# Editing an antibody Fv against a DUF5615 protein

The target is a DUF5615 domain-containing protein from Chloroflexota, possibly a single domain of it.

Target sequence: MILLDHCVPRRYLRLLHEWGYDATLITEHIPADAPDRDVIALAIKLGAPLLTADLDFANILDYPPSDYGGIVVIRYEIQHEAEIDQTLQSALDDLYRDDLRGALVIVASGRYRVRR

Starting Fv: VH: DVQLQESGPSLVKPSQTLSLTCSVTGDSVTSEFRSWIRKFPGNRLEYMGYVFSPTLILYNPSLKSRISITRDTSKNQYYLDLNSVTTEDTATYYCANESYDYWGQGTLVTVSA VL: DIVLTQSPATLSVTPGNSVSLSCRASQSVFILLHWYQQKSHESPRLLIKAATALESGIPSRFSGSGSGTDFTLSINSVETEDFGMYFCQQDSGFPSTFGGGTKLEIK

Folding the sequences together gives this model.
């Protein structure tokens, strides 16, 4: 189950389900104004990958990848939306099984990177 | 050429159910989230909810016990049902696409005795 | 719910002058903020998606800026066809919410 946070366009909930992934909005579990630490605590508790568009989660000093069930950060750009969608799908298809655990995945237009 | 068009009654009595239809042309009703949005007198807009599939539906919590949004793929339509209406439900009702680039023309529904 | 506060409520302008409309969110909505124009008896018309992206068919005199909580819609050299209501919408939190609007009118 992938957790979507507030900064991800809601259409990704639809896309993840169409691609065969189980996903839910963070706002169905905690208040919309909850601090980032509560978002992270929920992701850890559930062992769930977090999908975000907030680049702060890509800071490995603040969010060491080894502490999480996966952090997927999209560098969302409306003008490249279709290419970002395809890249995200490819990254998830390549990595979703146990490979997301402890990974930071950064998805941009046309490429993705994995850090562990 | 995507088009959305609302249809339904313009007058509904208090305590009845308001039922509206959005007809979609130029696209499949199943291709994206389908929304209902209303505009009250005084220019206040309220997002009511969306449907994509039987399992991907979400309603504004302020309406949760009264609202139902459904679709019919064979007619390429989706629907709004709002139960137990009051005069405070008087508004112009719009259907809209997931990205909000296409809206219906809007239909004014007046709730009065 | 995330509250969007638009200011001013009414903005009077002479055609040819430039204006800026403000939308402030009660909490961060990142870039998930959209701008609309609505004229009398018409449906809302999407102008700007995701704070800055100009919608196809919208004149280049419209532009959007901001992220987080403070957003601006700018209209350079207002034309007579630009008069009407302007709304912002956030689609970060659920439910999505709209601002109260700014009326742009001829001075």
């Amino acid at each position: 189950m992938i957790l979507l946070d507030h900064c991800v366009p809601r259409r990704y909930l639809r896309l993840l389900h169409e691609w065969g992934y189980d996903a839910t909005l963070i706002t169905e579990h905690i208040p919309a104004d909850a601090p980032d630490r509560d978002v992270i605590a929920l992701a850890i508790k559930l062992g769930a990958p977090l999908l975000t568009a907030d680049l702060d989660f890509a800071n490995i000093l603040d969010y060491p990848p080894s502490d999480y069930g996966g952090i997927v950060v999209i560098r969302y750009e409306i003008q490249h939306e279709a290419e970002i969608d395809q890249t995200l799908q490819s990254a998830l298809d390549d990595l979703y099984r146990d490979d997301l655990r402890g990974a930071l995945v950064i998805v941009a237009s046309g490429r993705y990177r994995v850090r562990r | 050429d995507v088009q959305l068009q609302e249809s339904g009654p313009s007058l509904v009595k208090p305590s009845q159910t308001l039922s509206l239809t959005c007809s979609v042309t130029g696209d499949s009703v199943t291709s994206e989230f389908r929304s209902w949005i209303r505009k009250f007198p005084g220019n206040r807009l309220e997002y009511m909810g969306y449907v994509f599939s039987p399992t991907l539906i979400l309603y504004n919590p302020s309406l949760k016990s009264r609202i139902s949004i459904t679709r019919d793929t064979s007619k390429n339509q989706y629907y709004l049902d709002l139960n137990s209406v009051t005069t405070e439900d008087t508004a112009t009702y719009y259907c809209a696409n997931e990205s909000y680039d296409y809206w219906g023309q809007g239909t004014l529904v007046t709730v009065s005795a | 719910d995330i509250v969007l506060t638009q200011s001013p409520a009414t903005l009077s302008v002479t055609p040819g002058n430039s204006v800026s409309l403000s939308c402030r969110a009660s909490q961060s909505v990142f870039i998930l903020l959209h701008w609309y124009q609505q004229k009398s008896h018409e449906s809302p018309r999407l102008l700007i998606k995701a704070a800055t992206a100009l919608e196809s068919g919208i004149p280049s005199r419209f532009s959007g800026s901001g992220s987080g909580t403070d957003f601006t819609l700018s209209i350079n050299s207002v034309e007579t066809e630009d008069f009407g209501m302007y709304f912002c919408q956030q689609d970060s939190g659920f439910p999505s919410t709209f601002g109260g609007g700014t009326k742009l009118e001829i001075k």

The site on the target combines a helical stretch, including Arg10, Arg11, Leu13, Arg14, His17 and Glu18, with loops carrying His6 to Pro9, Ala32, Asp33, Tyr76 and Ile78. Structures and effects on binding here all come from computation, not experiment.

Numbering is sequential along each chain. Binder residues are marked heavy or light, and unmarked residues are the target's. Each variant is compared with the parent, the best design so far.

## Light S92G

Light Ser92, in CDR-L3, hydrogen-bonds to the backbone of His6. In our computational screen, S92G is predicted to weaken binding sharply. No reliable pose emerges. Losing the hydroxyl or loosening the loop may be costly in this setting.

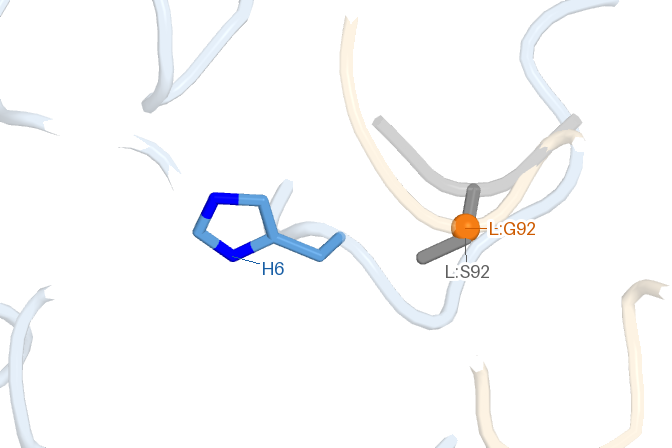
Light S92G overlaid on the parent's pose near His6, with the old side chain gray, the new one orange and target residues blue. Here and below, any dashes link polar atoms that lie close in one sampled model; the text goes by what most predictions agree on, which may be fewer bonds.

## Light L32N

Light Leu32, in CDR-L1, rests against Cys7 and Pro9. With L32N, the binder likely ranks far below the parent. The complex cannot be modelled with confidence, perhaps because a polar amide suits this nonpolar patch poorly.

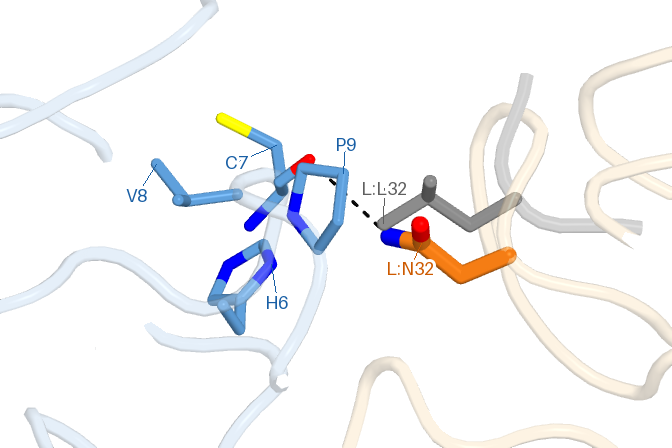
Light L32N beside His6, Cys7, Val8 and Pro9.

## Heavy E98S and light I31S

Heavy Glu98, in CDR-H3, lies against Arg11 and forms a salt bridge with Arg14, while light Ile31 touches Tyr76. This variant is thought to be much less able to bind. Its placement is uncertain. It gives up both a charge pair and a hydrophobic contact, and either could matter.

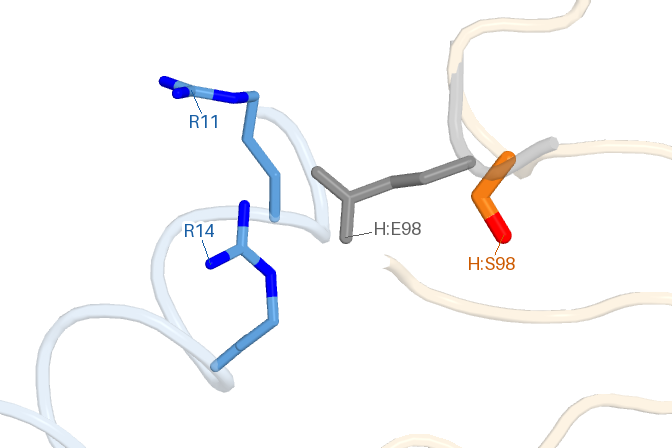
Heavy E98S overlaid on the parent's pose near Arg11 and Arg14.

## Heavy E98I and light D91W

These edits replace the acids that pair with target arginines: heavy Glu98 with Arg14, and light Asp91 with Arg10. Predicted binding goes down steeply, and no dependable pose is found. Hydrophobic side chains probably cannot substitute for both charges on so basic a surface.

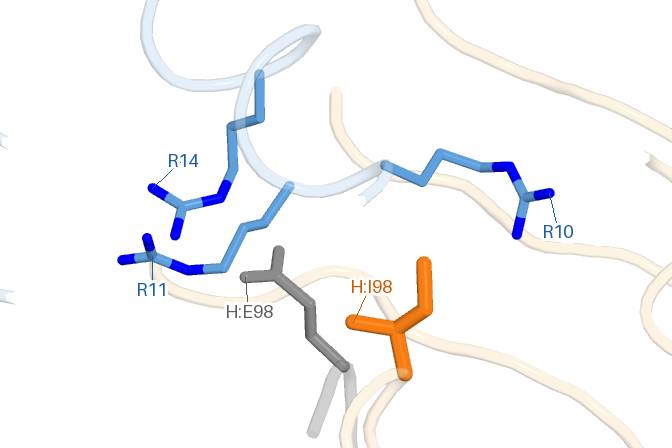
Heavy E98I overlaid on the parent's pose near Arg10, Arg11 and Arg14.

## Heavy F33L

Heavy Phe33, in CDR-H1, sits against Arg10 and Arg14. The screen predicts that F33L strengthens binding, and this variant becomes the parent. Leucine keeps the contact with Arg14. The contacts alone do not explain the gain, though a smaller hydrophobic group may fit more easily between the arginines.

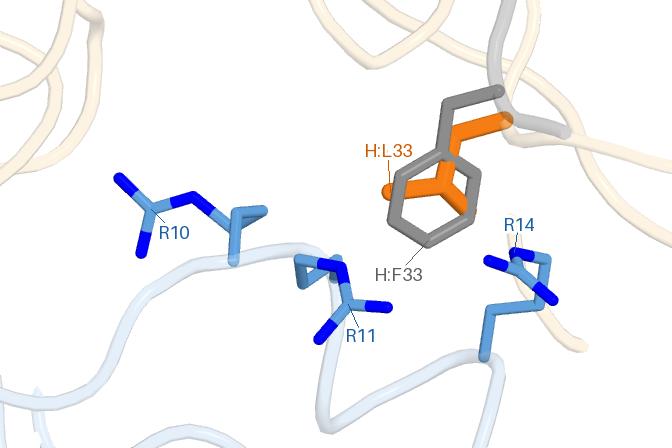
Heavy F33L among Arg10, Arg11 and Arg14.

## Heavy L56R and light G93P

Heavy Leu56, in CDR-H2, covers Leu13 and His17, and the backbone of light Gly93 hydrogen-bonds to Arg10. With these edits, the binder likely ranks well below the parent. No convincing pose results. Arginine brings positive charge to an already basic helix and proline restricts the backbone, so either could be responsible.

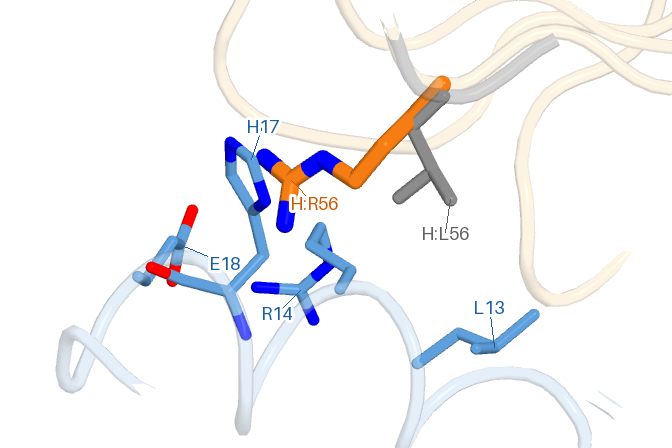
Heavy L56R overlaid on the parent's pose near Leu13, Arg14, His17 and Glu18.

## Heavy S31Q and light Q27K

Heavy Ser31 only grazes Arg14 and Glu18. Light Gln27 hydrogen-bonds to the Ala32 backbone and touches Asp33. The variant is thought to bind about as well as the parent, which is retained. Heavy Gln31 remains marginal, while light Lys27 keeps the old contacts and adds a hydrogen bond to the Ala34 backbone. A long hydrogen-bond donor seems sufficient there.

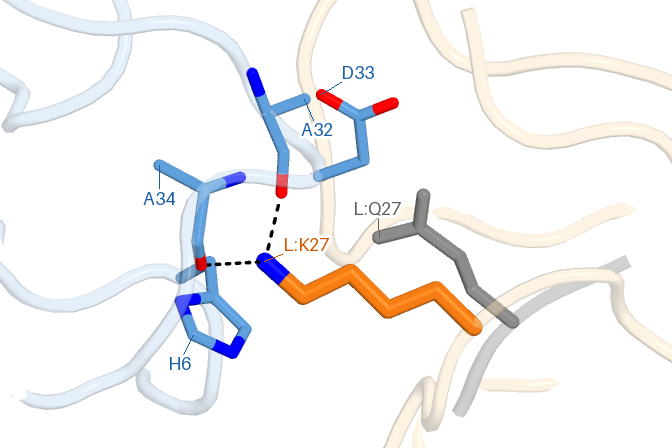
Light Q27K beside Ala32, Asp33 and Ala34.

## Light F30G and light G93S

Light Phe30 lies over His6 and Cys7, and light Gly93 offers its backbone to Arg10. Modelled binding falls a long way, with no trustworthy pose. Removing the ring may leave a gap, and serine may disturb CDR-L3, but the two effects cannot be separated.

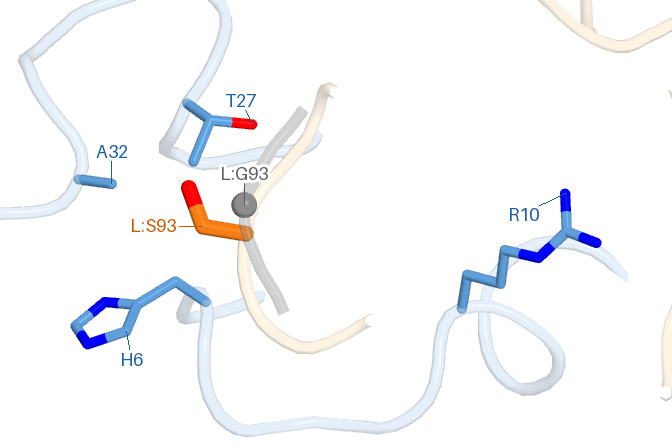
Light G93S near His6, Arg10, Thr27 and Ala32.

## Heavy E98Y and light K49Y

Heavy Glu98 pairs with Arg14, and the framework residue light Lys49 touches Ile78. The two tyrosines are predicted to weaken binding greatly, and the pose is unresolved. Every replacement of heavy Glu98 has fared badly, suggesting that its charge matters, although each came with a second edit.

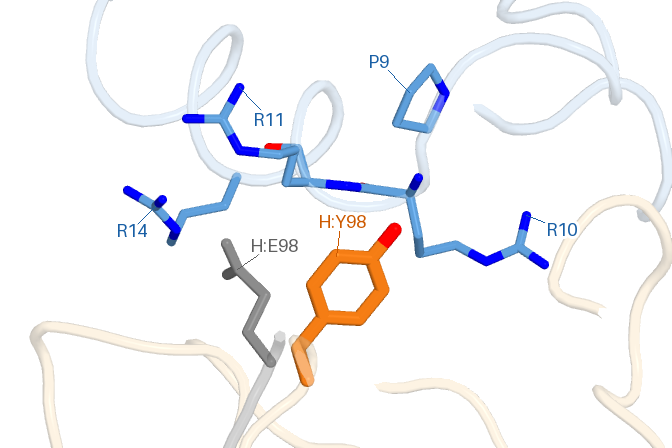
Heavy E98Y overlaid on the parent's pose near Arg10, Arg11 and Arg14.

## Light G93D

Light Gly93, whose backbone bonds to Arg10, now changes alone. With G93D, the binder likely ranks below the parent. The aspartate touches Thr27 and Ala32 instead, and the backbone bonds from light residues 92 and 93 to Arg10 both disappear. A side chain here apparently shifts the loop, so an acid near an arginine is not automatically useful.

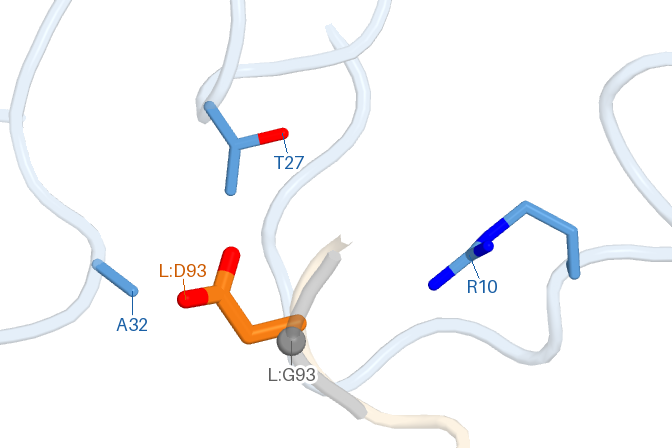
Light G93D near Arg10, Thr27 and Ala32.

## Light Q27R and light A50L

Light Gln27 engages Ala32 and Asp33, while light Ala50, in CDR-L2, scarcely reaches Ile78. The variant is thought to be about as able to bind as the parent, so neither edit is kept. Light Arg27 preserves the glutamine's contacts, and light Leu50 meets Tyr76 and Ile78. Extra contact need not bring a predicted gain.

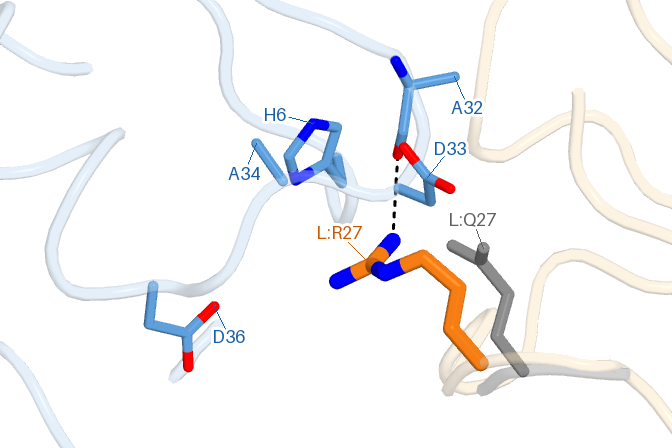
Light Q27R beside Ala32, Asp33 and Ala34.

## Light F30M and light F94Q

Light Phe30 contacts His6 and Cys7, whereas light Phe94 just brushes Arg10 and Thr27. Computed binding drops markedly. Light Met30 retains only Cys7, and light Gln94 settles against Leu25 and Thr27. The hydrogen bonds from light Gln27 to Ala32 and from light Ser92 to Arg10 vanish, so one or both rings may help position these loops.

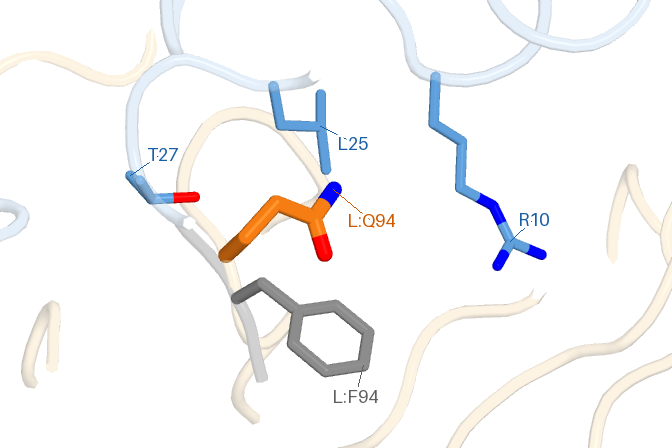
Light F94Q near Arg10, Leu25 and Thr27.

## Light S92Y

In this parent, light Ser92 bonds to the His6 backbone and, through its own backbone, to Arg10. The screen predicts that S92Y weakens binding severely. The tyrosine lies against His6 and Cys7 but makes neither bond. Heavy Tyr50 gains contact with Arg10, yet light Phe30 loses His6 and light Gln27 loses its bond to Ala32. The ring probably crowds CDR-L1.

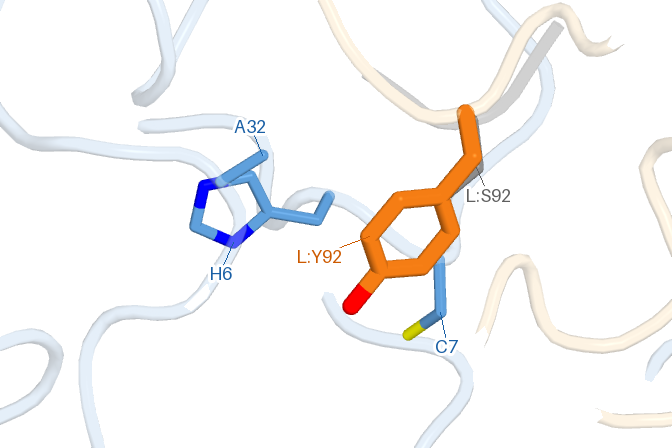
Light S92Y beside His6, Cys7 and Ala32.

## Light V29I and light S92G

Light Val29 has no persistent target contact, and light Ser92 bonds to His6 and Arg10. With both edits, the binder likely ranks above the parent, and it becomes the new one.

Light Ile29 still makes no steady contact, and light Gly92 keeps the backbone bond to Arg10. His6 now bonds to light Gln27 and the backbone of light Ser28, while light Phe30 trades His6 for Ala53. CDR-L1 seems to resettle, replacing the serine's bond. S92G alone fared badly in the starting design, so its effect appears to depend on context, whether light Ile29, heavy Leu33 or both.

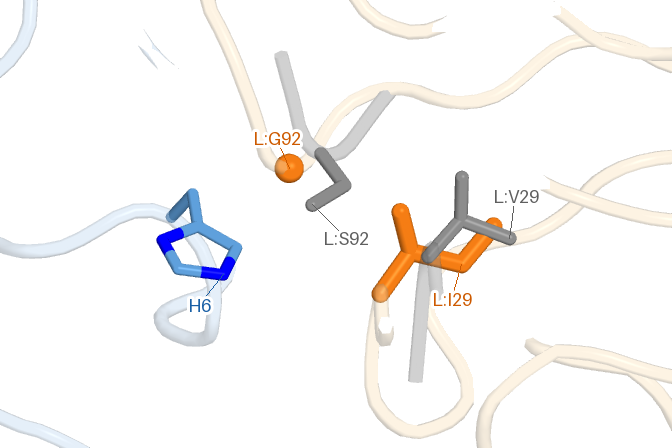
Light S92G and V29I near His6.

## Heavy L33E and light F30P

Heavy Leu33 now touches Arg10 and Arg14, and light Phe30 spans Cys7, Ala53 and Tyr76. This variant is thought to be far less able to bind, and it has no well-defined pose. Glutamate could complement the arginines but sacrifices hydrophobic surface, while proline removes the ring and constrains CDR-L1. Either may account for the loss.

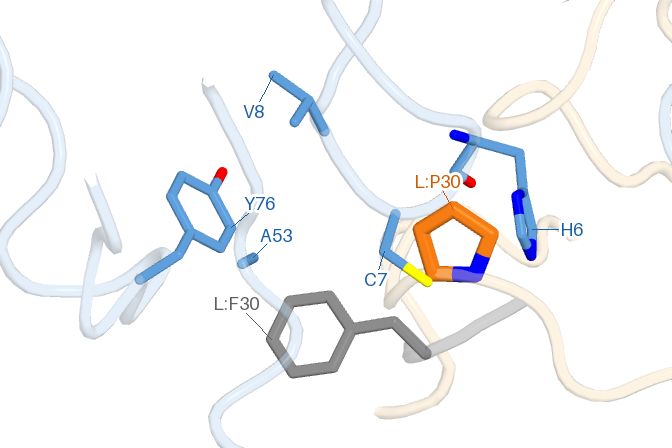
Light F30P overlaid on the parent's pose near Cys7, Ala53 and Tyr76.

## Light D91S

Light Asp91 forms a salt bridge with Arg10. With D91S, expected binding goes down heavily, and no credible pose remains. This single edit suggests that the carboxylate is an anchor that a small neutral hydroxyl cannot replace.

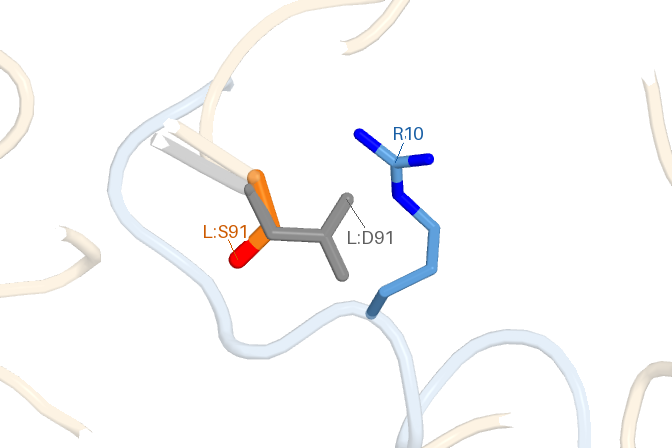
Light D91S beside Arg10.

## Heavy F52Y and heavy L58G

In CDR-H2, heavy Phe52 lies against Arg14 and Glu18, and heavy Leu58 touches Glu28. The pair is predicted to strengthen binding, and both edits are kept. Heavy Tyr52 retains the ring's contacts, reaches His17 and hydrogen-bonds to Glu18, while heavy Gly58 has no lasting contact. Light Phe94 gains a backbone bond to Thr27 but leaves Arg10, and light Gln27 loses its bond to His6. The new hydroxyl and the room freed by glycine could each contribute.

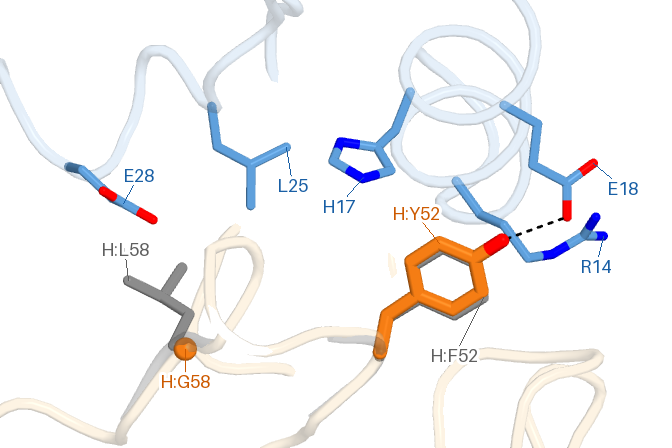
Heavy F52Y and L58G with Arg14, His17, Glu18, Leu25 and Glu28.

## The resulting design

The best design carries heavy F33L, F52Y and L58G with light V29I and S92G. It is predicted to bind far better than the starting Fv, with a confidently modelled interface.

Final sequence: VH: DVQLQESGPSLVKPSQTLSLTCSVTGDSVTSELRSWIRKFPGNRLEYMGYVYSPTLIGYNPSLKSRISITRDTSKNQYYLDLNSVTTEDTATYYCANESYDYWGQGTLVTVSA VL: DIVLTQSPATLSVTPGNSVSLSCRASQSIFILLHWYQQKSHESPRLLIKAATALESGIPSRFSGSGSGTDFTLSINSVETEDFGMYFCQQDGGFPSTFGGGTKLEIK

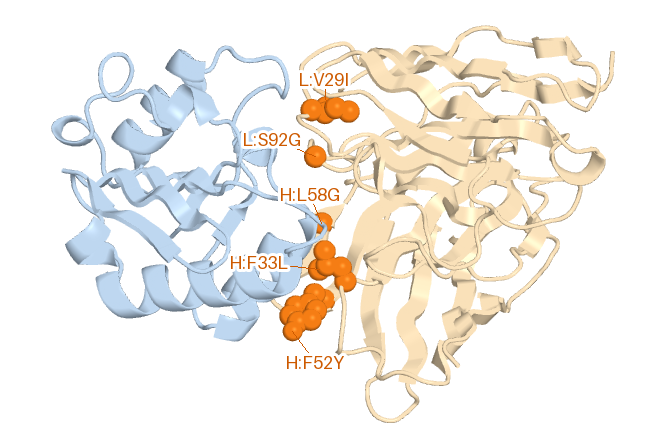
The final complex, with the target pale blue, the binder pale orange and the changed side chains as orange spheres.

## What this target wants

The predictions favor acids facing the target's arginines: light Asp91 for Arg10 and, on less direct evidence, heavy Glu98 for Arg14. Along the helix, they favor leucine over phenylalanine at heavy 33. The best design also covers Leu13 and His17 with heavy Leu56 and reaches Glu18 with heavy Tyr52, introduced alongside heavy Gly58.

The target's loops appear to want hydrophobic partners, with light Leu32 on Cys7 to Pro9 and an aromatic ring at light 30. CDR-L3 does best with small residues whose backbone can bond to Arg10: glycine at light 93, and serine or, in a suitable context, glycine at light 92. Light 27 seems to accept several long hydrogen-bond donors.

The predictions argue against removing either acid, making light 32 polar, or adding bulk at light 92 or 93. They also caution against judging an edit apart from its neighbors.